Student: The target is an HTH cro/C1-type domain-containing protein, and the site spans several helices and their neighbouring loops.

Its sequence is: MKNKVRELRQAANMTQQQLAELVYVSSRTIISLEKGQYNPSLLLAYRIACVFGTTVENLYCLAENKALEDQQYEDLQ

The starting binder is an antibody Fv: VH: QVQLQQSGPRLVRPSQTLSLTCAISGDSITNRDVFWSWIRQSPSRGLEWLGRTKYLKYAVNYYAVSVKSRITVNPDTSRNQFTLQLNSVTPEDTALYYCAREDILPSGSLKVGYWGQGTLVTVSS VL: QSALTQPASVSGSPGQSITISCTGTSSNIGNHDAVSWYQQHPDKAPKVLLYDVSKRASGVSSRFSGSKSGNTASLTISGLQAEDQADYHCSSEPSVTTVVFGGGTKLTVL

Structure prediction before any mutation:
Amino acid sequence: MKNKVRELRQAANMTQQQLAELVYVSSRTIISLEKGQYNPSLLLAYRIACVFGTTVENLYCLAENKALEDQQYEDLQ
Amino acid sequence: QVQLQQSGPRLVRPSQTLSLTCAISGDSITNRDVFWSWIRQSPSRGLEWLGRTKYLKYAVNYYAVSVKSRITVNPDTSRNQFTLQLNSVTPEDTALYYCAREDILPSGSLKVGYWGQGTLVTVSS
Amino acid sequence: QSALTQPASVSGSPGQSITISCTGTSSNIGNHDAVSWYQQHPDKAPKVLLYDVSKRASGVSSRFSGSKSGNTASLTISGLQAEDQADYHCSSEPSVTTVVFGGGTKLTVL
Repeated sequence: MKNKVRELRQAANMTQQQLAELVYVSSRTIISLEKGQYNPSLLLAYRIACVFGTTVENLYCLAENKALEDQQYEDLQ
Repeated sequence: QVQLQQSGPRLVRPSQTLSLTCAISGDSITNRDVFWSWIRQSPSRGLEWLGRTKYLKYAVNYYAVSVKSRITVNPDTSRNQFTLQLNSVTPEDTALYYCAREDILPSGSLKVGYWGQGTLVTVSS
Repeated sequence: QSALTQPASVSGSPGQSITISCTGTSSNIGNHDAVSWYQQHPDKAPKVLLYDVSKRASGVSSRFSGSKSGNTASLTISGLQAEDQADYHCSSEPSVTTVVFGGGTKLTVL
């Protein structure tokens, strides 16, 4: 899932380990979700959004991700 | 009630570092629902946002592109304050400097809800 | 990155309504609602009036209202009063990493 976690973390000059500590996960979890290969729980996504002072909708590009998924369903019709 | 009290020198020589302090009363520098920021104002450029900090266990800092190479904003939890350091100043950095609290809104945007009294800093030889 | 454009000055008589515009691009005004308005009296710090385009800050009179159409946000002051004479600034937050301000508008009453 496309997201802005890496962008916002790097803009804040924060390491993956520092972010992981703030949201109570391993640095491997942060690495995986930055690559889009791990979808966090809703509460984990919310904790990350709170660290950066933004919303889950903005952090995880939910409008864009929903639109892409909706197009896949429409193509099956 | 939240109040922001600024301090620091009013005159800084070119090439030196501008340093200002903002003391917070009525709130904590560790408030998870806000950012603490510096904004400056000059006749030629108007209001200009410089950067913000949020302190959890680590500082979360964002800086304006125009000053990113020269700016540092540091929270100080022991004194409930935060500082601005702007390196390598020129006369173009002459401005009225404000510290501020930016409130994080449910929408994810921010508003500048509280402002310090302002410090006029002159950069000249 | 992009400056927000405001008129340099606007004037009105007591009791009238006036509107101050704030024009940007799609990226800093058109595509989001992170737009705020600040009032600044002489020798005072700015004070937030509106945020998220149209929401009033606590204690702000309902005479102040905001809207957005396309790439232009607007502040409207109805029932103009002498104490409304001040500078007015718009701002936009296109991302949590940046804030931009307009150049400011001096409102003269009468």

Tutor: Every gain, loss or tie we discuss, like every structure, is computed rather than measured. Numbering is sequential along each chain. Binder residues carry VH or VL, and unlabelled residues belong to the target. Each trial modifies the best design so far and is compared with it; only improvements carry forward.

Student: The first trial combines VH p.Phe35Arg and VH p.Lys57Arg. The phenylalanine rests on Gly53, and the lysine grazes Glu21 and Leu22. Would you expect these changes to help engagement?

Tutor: No, they are predicted to hinder it greatly. VH Arg35 hydrogen-bonds to the Gly53 backbone, and VH Arg57 to those of Glu21 and Leu22. However, VH Leu56 loses its packing against Leu22, and VH Tyr58 against Glu21, which may outweigh the new bonds.

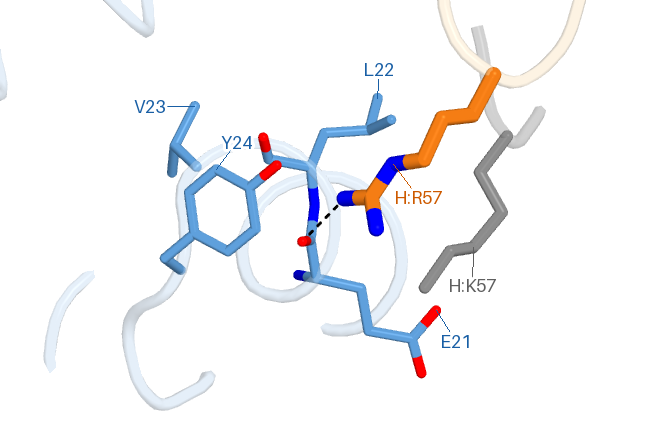
VH p.Lys57Arg near target Glu21 and Leu22, with the old side chain gray, the new one orange and target residues blue. Each close-up shows one of several predicted models, with close polar atoms joined by dashes; some don't hold up in repeat predictions, and the text doesn't count them.

Student: VH p.Val60Phe replaces a valine that brushes Ala12, Met14 and Val51. Tell me plainly whether it helps or harms binding.

Tutor: It harms predicted binding. The ring packs against those same residues, but VH Phe35 comes off Gly53 and VH Tyr58 off Leu22. The added bulk probably disturbs the fit elsewhere.

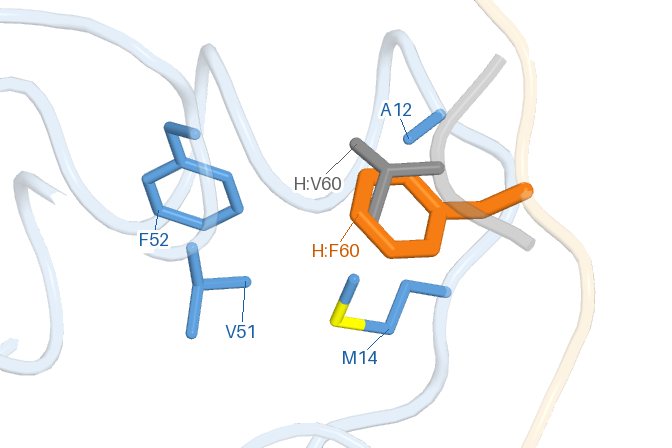
VH p.Val60Phe beside target Ala12, Met14 and Val51.

Student: VH p.Tyr55Leu and VH p.Leu110Arg replace residues with no lasting target contact. Is complex formation favoured or disfavoured?

Tutor: Favoured in the predictions, so both carry forward. VH Leu55 still makes no steady contact, while VH Arg110, in CDR-H3, hydrogen-bonds to the Gly53 backbone. A long donor reaching a loop carbonyl could explain the gain, though neither change is tested alone.

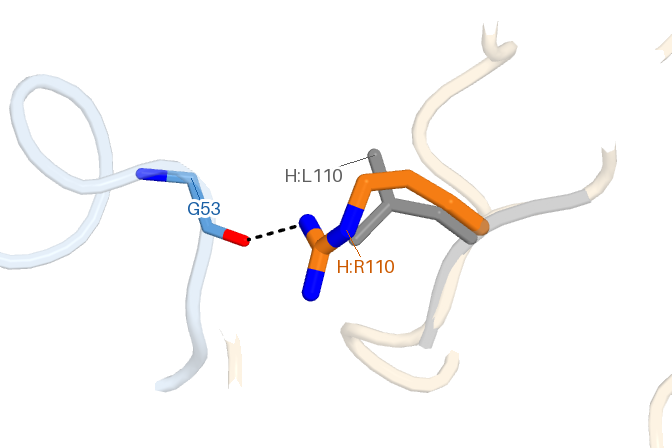
VH p.Leu110Arg beside target Gly53.

Student: Now take VH p.Lys54Arg with VH p.Arg110Ile. The old residues bond to the backbones of Cys50 and Gly53, respectively. Which direction does binding move?

Tutor: Downward, as modelled. VH Arg54 bonds to the Cys50 and Val51 backbones, but VH Ile110 only skims Gly53. Isoleucine's side chain cannot donate a hydrogen bond, which may contribute to the pair's loss.

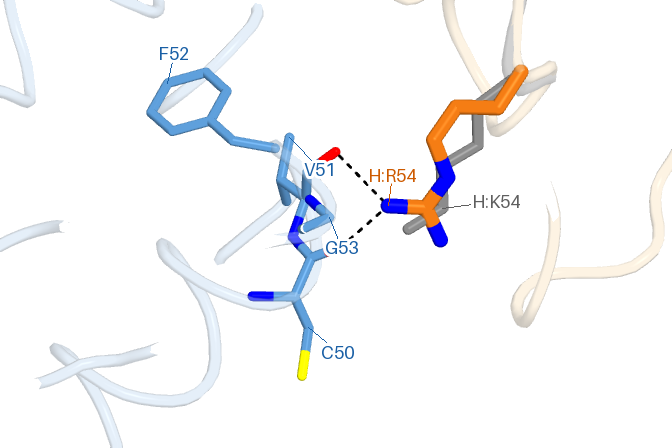
VH p.Lys54Arg near target Cys50 and Val51.

Student: VH Lys54 bonds to Cys50, and VH Ile104 lightly touches Gly53 in the best design so far. Do VH p.Lys54Gly and VH p.Ile104Leu together reduce affinity?

Tutor: Yes, predicted affinity falls sharply. The complex cannot be placed reliably, so its contacts are unknown. Glycine removes a donor and may loosen CDR-H2, but the leucine could also matter.

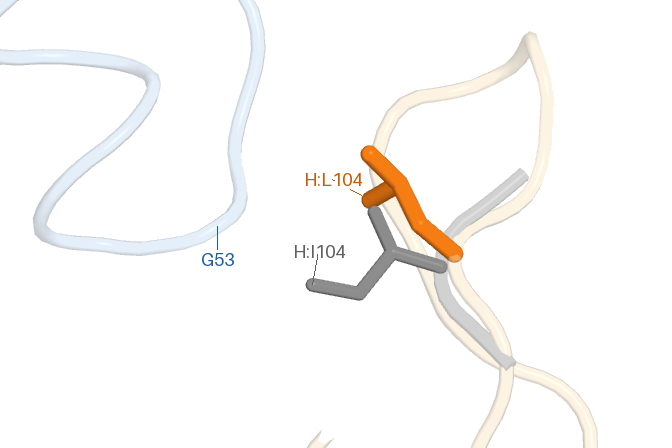
VH p.Ile104Leu near target Gly53, with the variant overlaid on the earlier design's pose.

Student: VH p.Phe35Tyr alters the CDR-H1 ring lying against Gly53. Is it deleterious to binding?

Tutor: No, it is predicted to be advantageous, and it is kept. The tyrosine trades that packing for a hydrogen bond to the Phe52 backbone, while VH Lys54 gains one to the Val51 backbone. Adding a hydroxyl while keeping the ring seems to suit these accessible backbone groups.

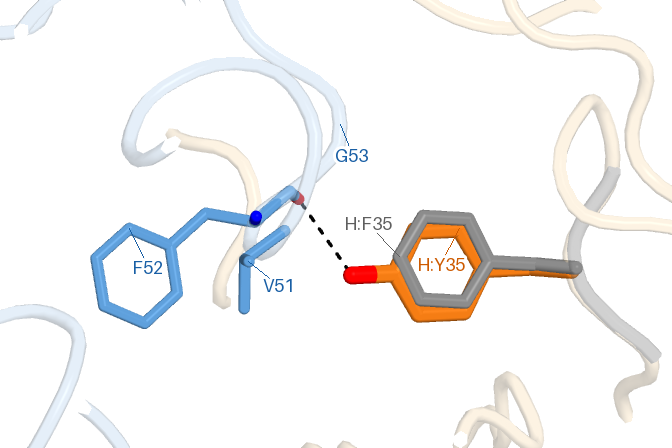
VH p.Phe35Tyr beside target Val51, Phe52 and Gly53.

Student: VH Leu56 sits against Leu22 and Val51, and VH Lys57 now forms a salt bridge with Glu21. Would you expect VH p.Leu56Phe plus VH p.Lys57Val to help engagement?

Tutor: No, expect much poorer engagement. The phenylalanine contacts Leu22, Cys50 and Val51, and the valine meets Leu22. But the salt bridge goes, along with the backbone bonds of VH Lys54 and the packing of VH Tyr58 against Glu21. Extra hydrophobic contact appears a poor exchange for that network.

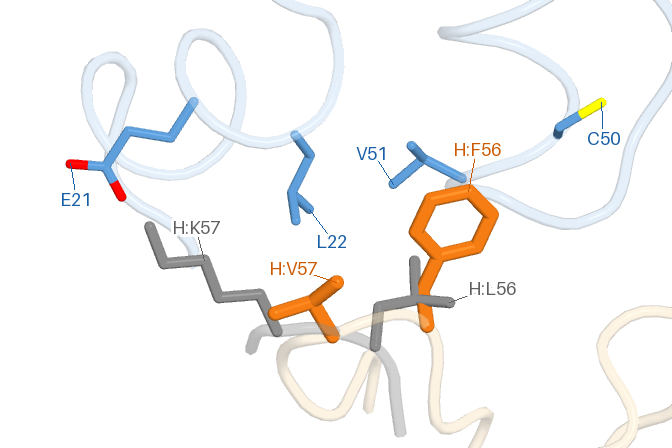
VH p.Leu56Phe and VH p.Lys57Val among target Glu21, Leu22, Cys50 and Val51.

Student: VH p.Val112Thr and VL p.Ser95Glu alter residues that make no consistent target contact. Plainly, do they help or harm?

Tutor: They help computed binding, and both join the best design so far. VH Thr112 stays out of steady contact. VL Glu95, in CDR-L3, forms a salt bridge with Lys4, hydrogen-bonds to Asn58 and leans on Leu8. These contacts plausibly outweigh repulsion from nearby Glu7, although the threonine's share is unknown.

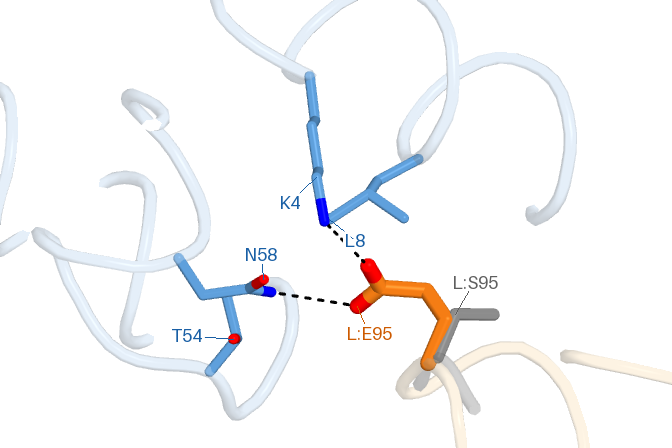
VL p.Ser95Glu near target Lys4, Leu8 and Asn58.

Student: VH p.Tyr35Phe and VL p.Glu95Ser revert the tyrosine bonded to Phe52 and the glutamate contacting Lys4, Leu8 and Asn58. Is complex formation favoured or disfavoured?

Tutor: Disfavoured, by prediction. The phenylalanine returns to Gly53, the serine holds no steady contact, and VH Lys54 loses its Val51 bond. This supports the value of those polar contacts taken together.

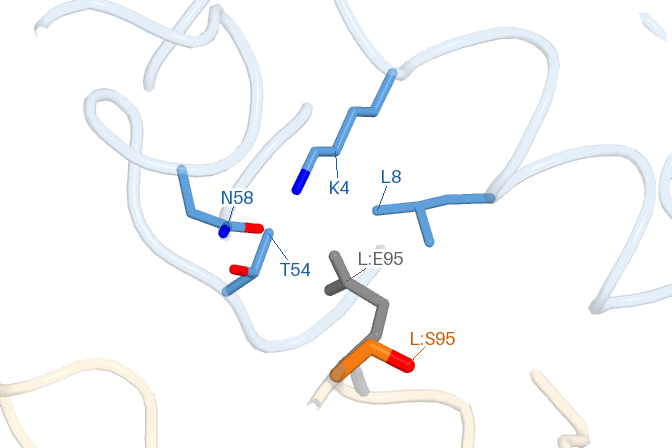
VL p.Glu95Ser near target Lys4, Leu8 and Asn58.

Student: VH Asn61 only just reaches Ala11 and Ala12. Which way does binding move with VH p.Asn61Trp?

Tutor: Predicted binding moves downward. Despite its size, tryptophan makes the same glancing contacts, so they do not explain the decline.

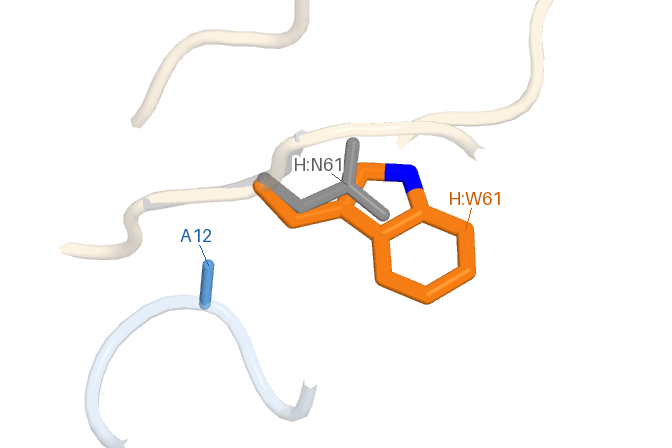
VH p.Asn61Trp beside target Ala12.

Student: VH Lys54 bonds to the Cys50 and Val51 backbones. Does VH p.Lys54Arg alone reduce affinity?

Tutor: No, computed affinity seems steady, so lysine stays. Arginine makes the same bonds, suggesting that either long, positive donor serves. That points toward VH p.Arg110Ile as the trouble in their earlier pairing, though the surrounding design differs.

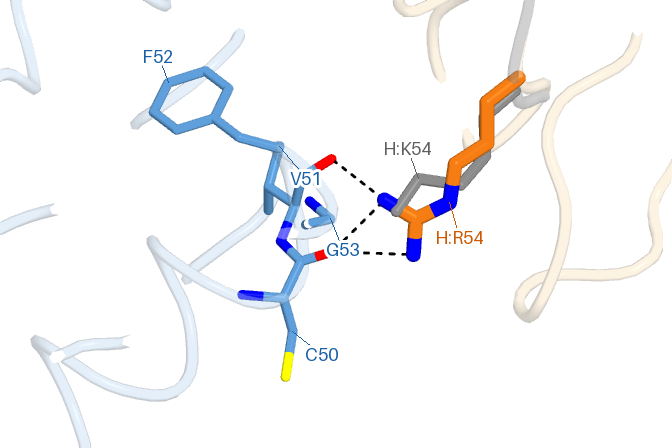
VH p.Lys54Arg alongside target Cys50, Val51, Phe52 and Gly53.

Student: VH Ile104 currently packs against Gly53. Is VH p.Ile104Asn deleterious?

Tutor: No, it is predicted to be about neutral. Asparagine has no persistent target contact, so the isoleucine's packing probably contributes little.

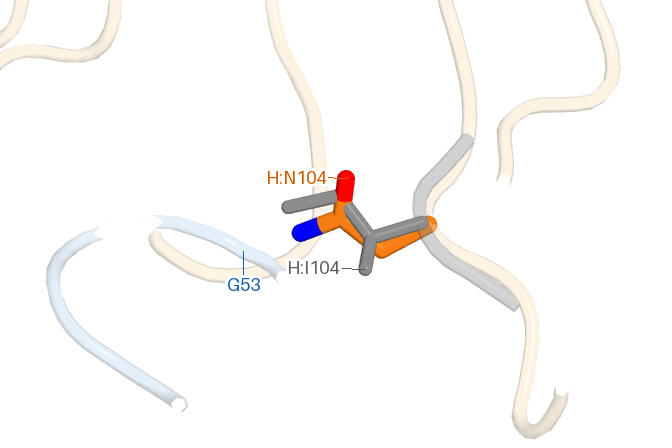
VH p.Ile104Asn near target Gly53.

Student: VH p.Leu56Ile alters the leucine nestled against Leu22 and Val51. Would you expect it to help engagement?

Tutor: No, modelled engagement seems unaffected. Isoleucine keeps the same partners, so this hydrophobic patch apparently tolerates different branching at the same size.

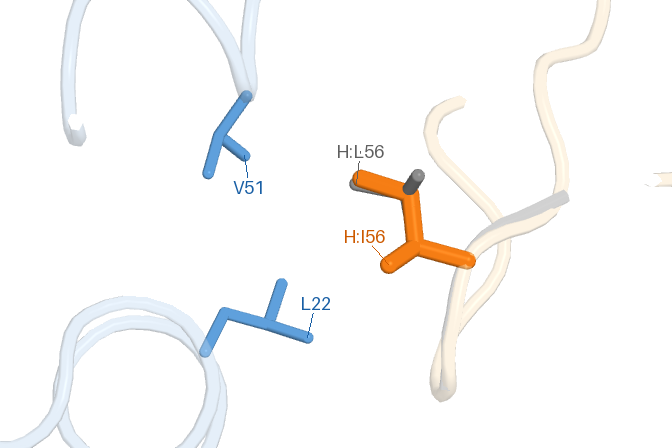
VH p.Leu56Ile beside target Leu22 and Val51.

Student: And VH p.Leu56Lys, replacing that same leucine against Leu22 and Val51? Tell me whether it helps or harms.

Tutor: It is predicted to harm binding. Lysine merely grazes Leu22 and leaves Val51. Its charged tip is probably a poor match for these nonpolar side chains.

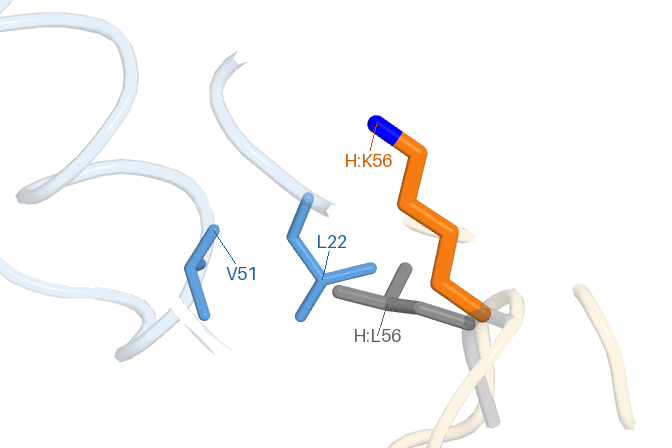
VH p.Leu56Lys beside target Leu22 and Val51.

Student: Suppose VH p.Ile104Asn comes with VL p.Thr97Ser. The isoleucine rests on Gly53, and the threonine brushes Leu8 and Ala11. Is complex formation favoured or disfavoured?

Tutor: Neither; predicted formation is essentially unchanged. The asparagine lets go of Gly53, and the serine retains only a light touch on Ala11. Both positions look peripheral.

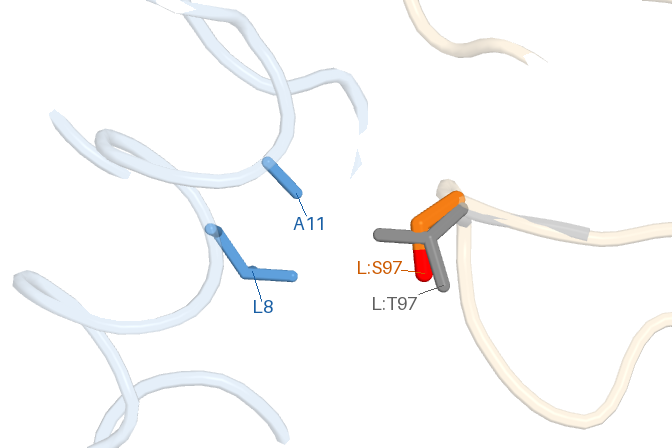
VL p.Thr97Ser near target Leu8 and Ala11.

Student: VH Tyr58 lies across Gln18, Glu21 and Leu22 and hydrogen-bonds to Glu21, while VH Arg110 bonds to Gly53. Where does binding move with VH p.Tyr58Asn and VH p.Arg110Thr?

Tutor: Steeply downward in the predictions. The asparagine scarcely reaches Gln18 and Leu22, and the threonine has no stable contact. Both seem too short to do their predecessors' work, but the loss cannot be divided between them.

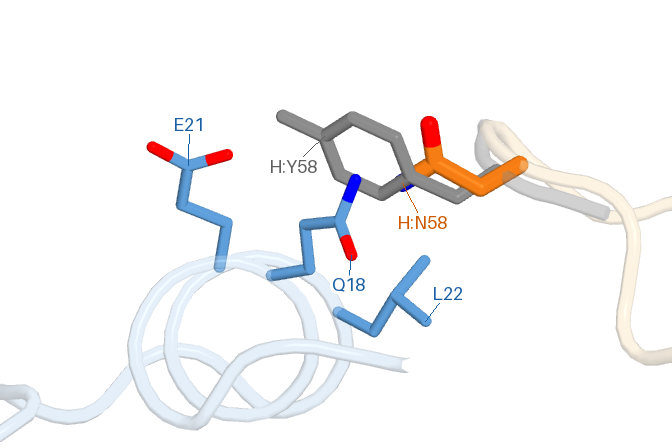
VH p.Tyr58Asn beside target Gln18, Glu21 and Leu22.

Student: VH p.Lys54Arg now accompanies VH p.Pro106Ile. The lysine bonds to Cys50 and Val51, and the proline skims Thr55. Does this pair reduce affinity?

Tutor: No, predicted affinity stays about level. Arginine preserves the backbone bonds and isoleucine still only skims Thr55, consistent with a largely undisturbed interface.

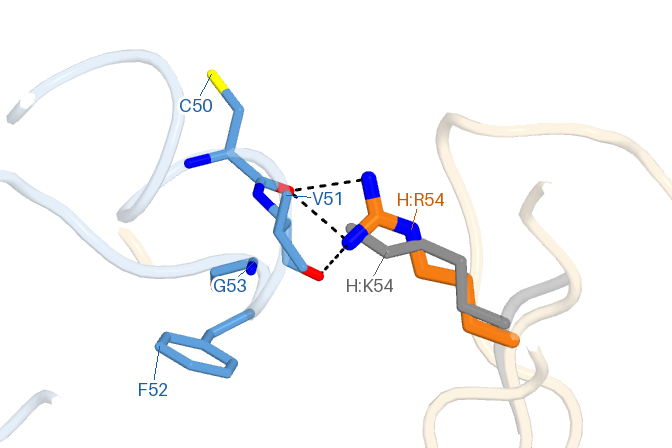
VH p.Lys54Arg next to target Cys50 and Val51.

Student: VH Ser107 lightly touches Thr55, and VL Val96 rests against Leu8. Is VH p.Ser107Asn with VL p.Val96Phe deleterious?

Tutor: Yes, it is computed to be deleterious. The asparagine stays in faint contact with Thr55, while the phenylalanine spreads over Leu8, Phe52, Gly53 and Thr54. Meanwhile VL Glu95 loses its hold on Lys4, Leu8 and Asn58. The ring may displace its neighbour, though the trial does not isolate it.

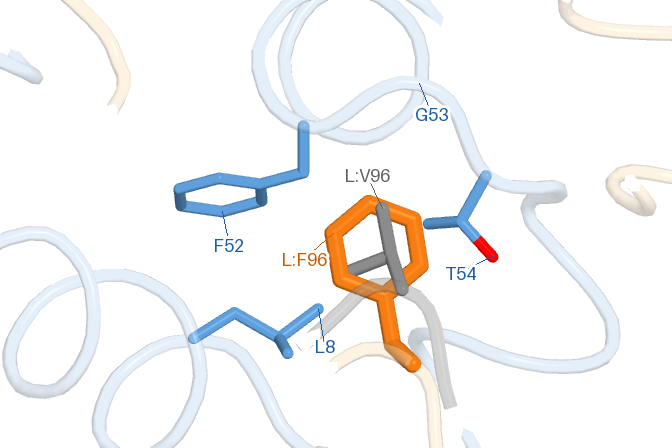
VL p.Val96Phe among target Leu8, Phe52, Gly53 and Thr54.

Student: Which design is best overall?

Tutor: The one carrying VH p.Phe35Tyr, VH p.Tyr55Leu, VH p.Leu110Arg, VH p.Val112Thr and VL p.Ser95Glu. It is predicted to bind far better than the start, with a confidently modelled interface.

Its sequence is: VH: QVQLQQSGPRLVRPSQTLSLTCAISGDSITNRDVYWSWIRQSPSRGLEWLGRTKLLKYAVNYYAVSVKSRITVNPDTSRNQFTLQLNSVTPEDTALYYCAREDILPSGSRKTGYWGQGTLVTVSS VL: QSALTQPASVSGSPGQSITISCTGTSSNIGNHDAVSWYQQHPDKAPKVLLYDVSKRASGVSSRFSGSKSGNTASLTISGLQAEDQADYHCSSEPEVTTVVFGGGTKLTVL

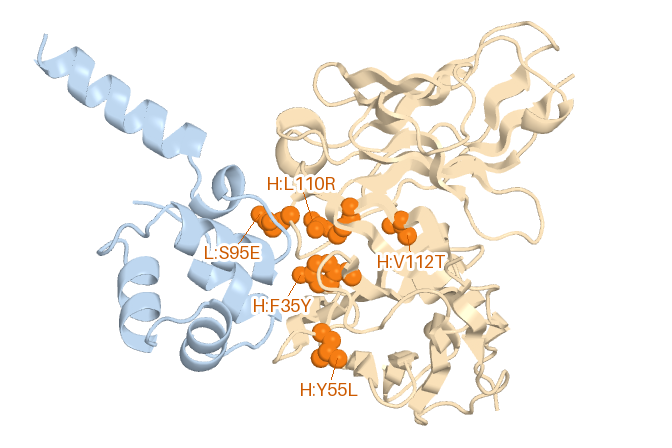
The whole final complex, with the target pale blue, the binder pale orange and side chains differing from the start as orange spheres.

Student: So what does this target want from a binder?

Tutor: The predictions favour hydrogen bonds to its backbone from Cys50 to Gly53, supplied by VH Tyr35, VH Arg110 and lysine or arginine at VH 54. They favour leucine or isoleucine at VH 56 against Leu22 and Val51, with the ring of VH Tyr58 and the positive charge of VH Lys57 engaging Glu21. Around Leu8, the preferred design has acidic VL Glu95 reaching Lys4 and Asn58, beside compact VL Val96. Framework VH Tyr62 bonds to the Leu8 backbone and covers Ala11 and Ala12, but no trial varies it.

Several of these preferences rest on paired changes. With that caution, the predictions favour avoiding lysine at VH 56, much shorter side chains at VH 54, 58 and 110, and bulky rings at VH 56, 60 and 61 or VL 96. On this surface, a larger side chain often gains contacts of its own while costing other residues theirs.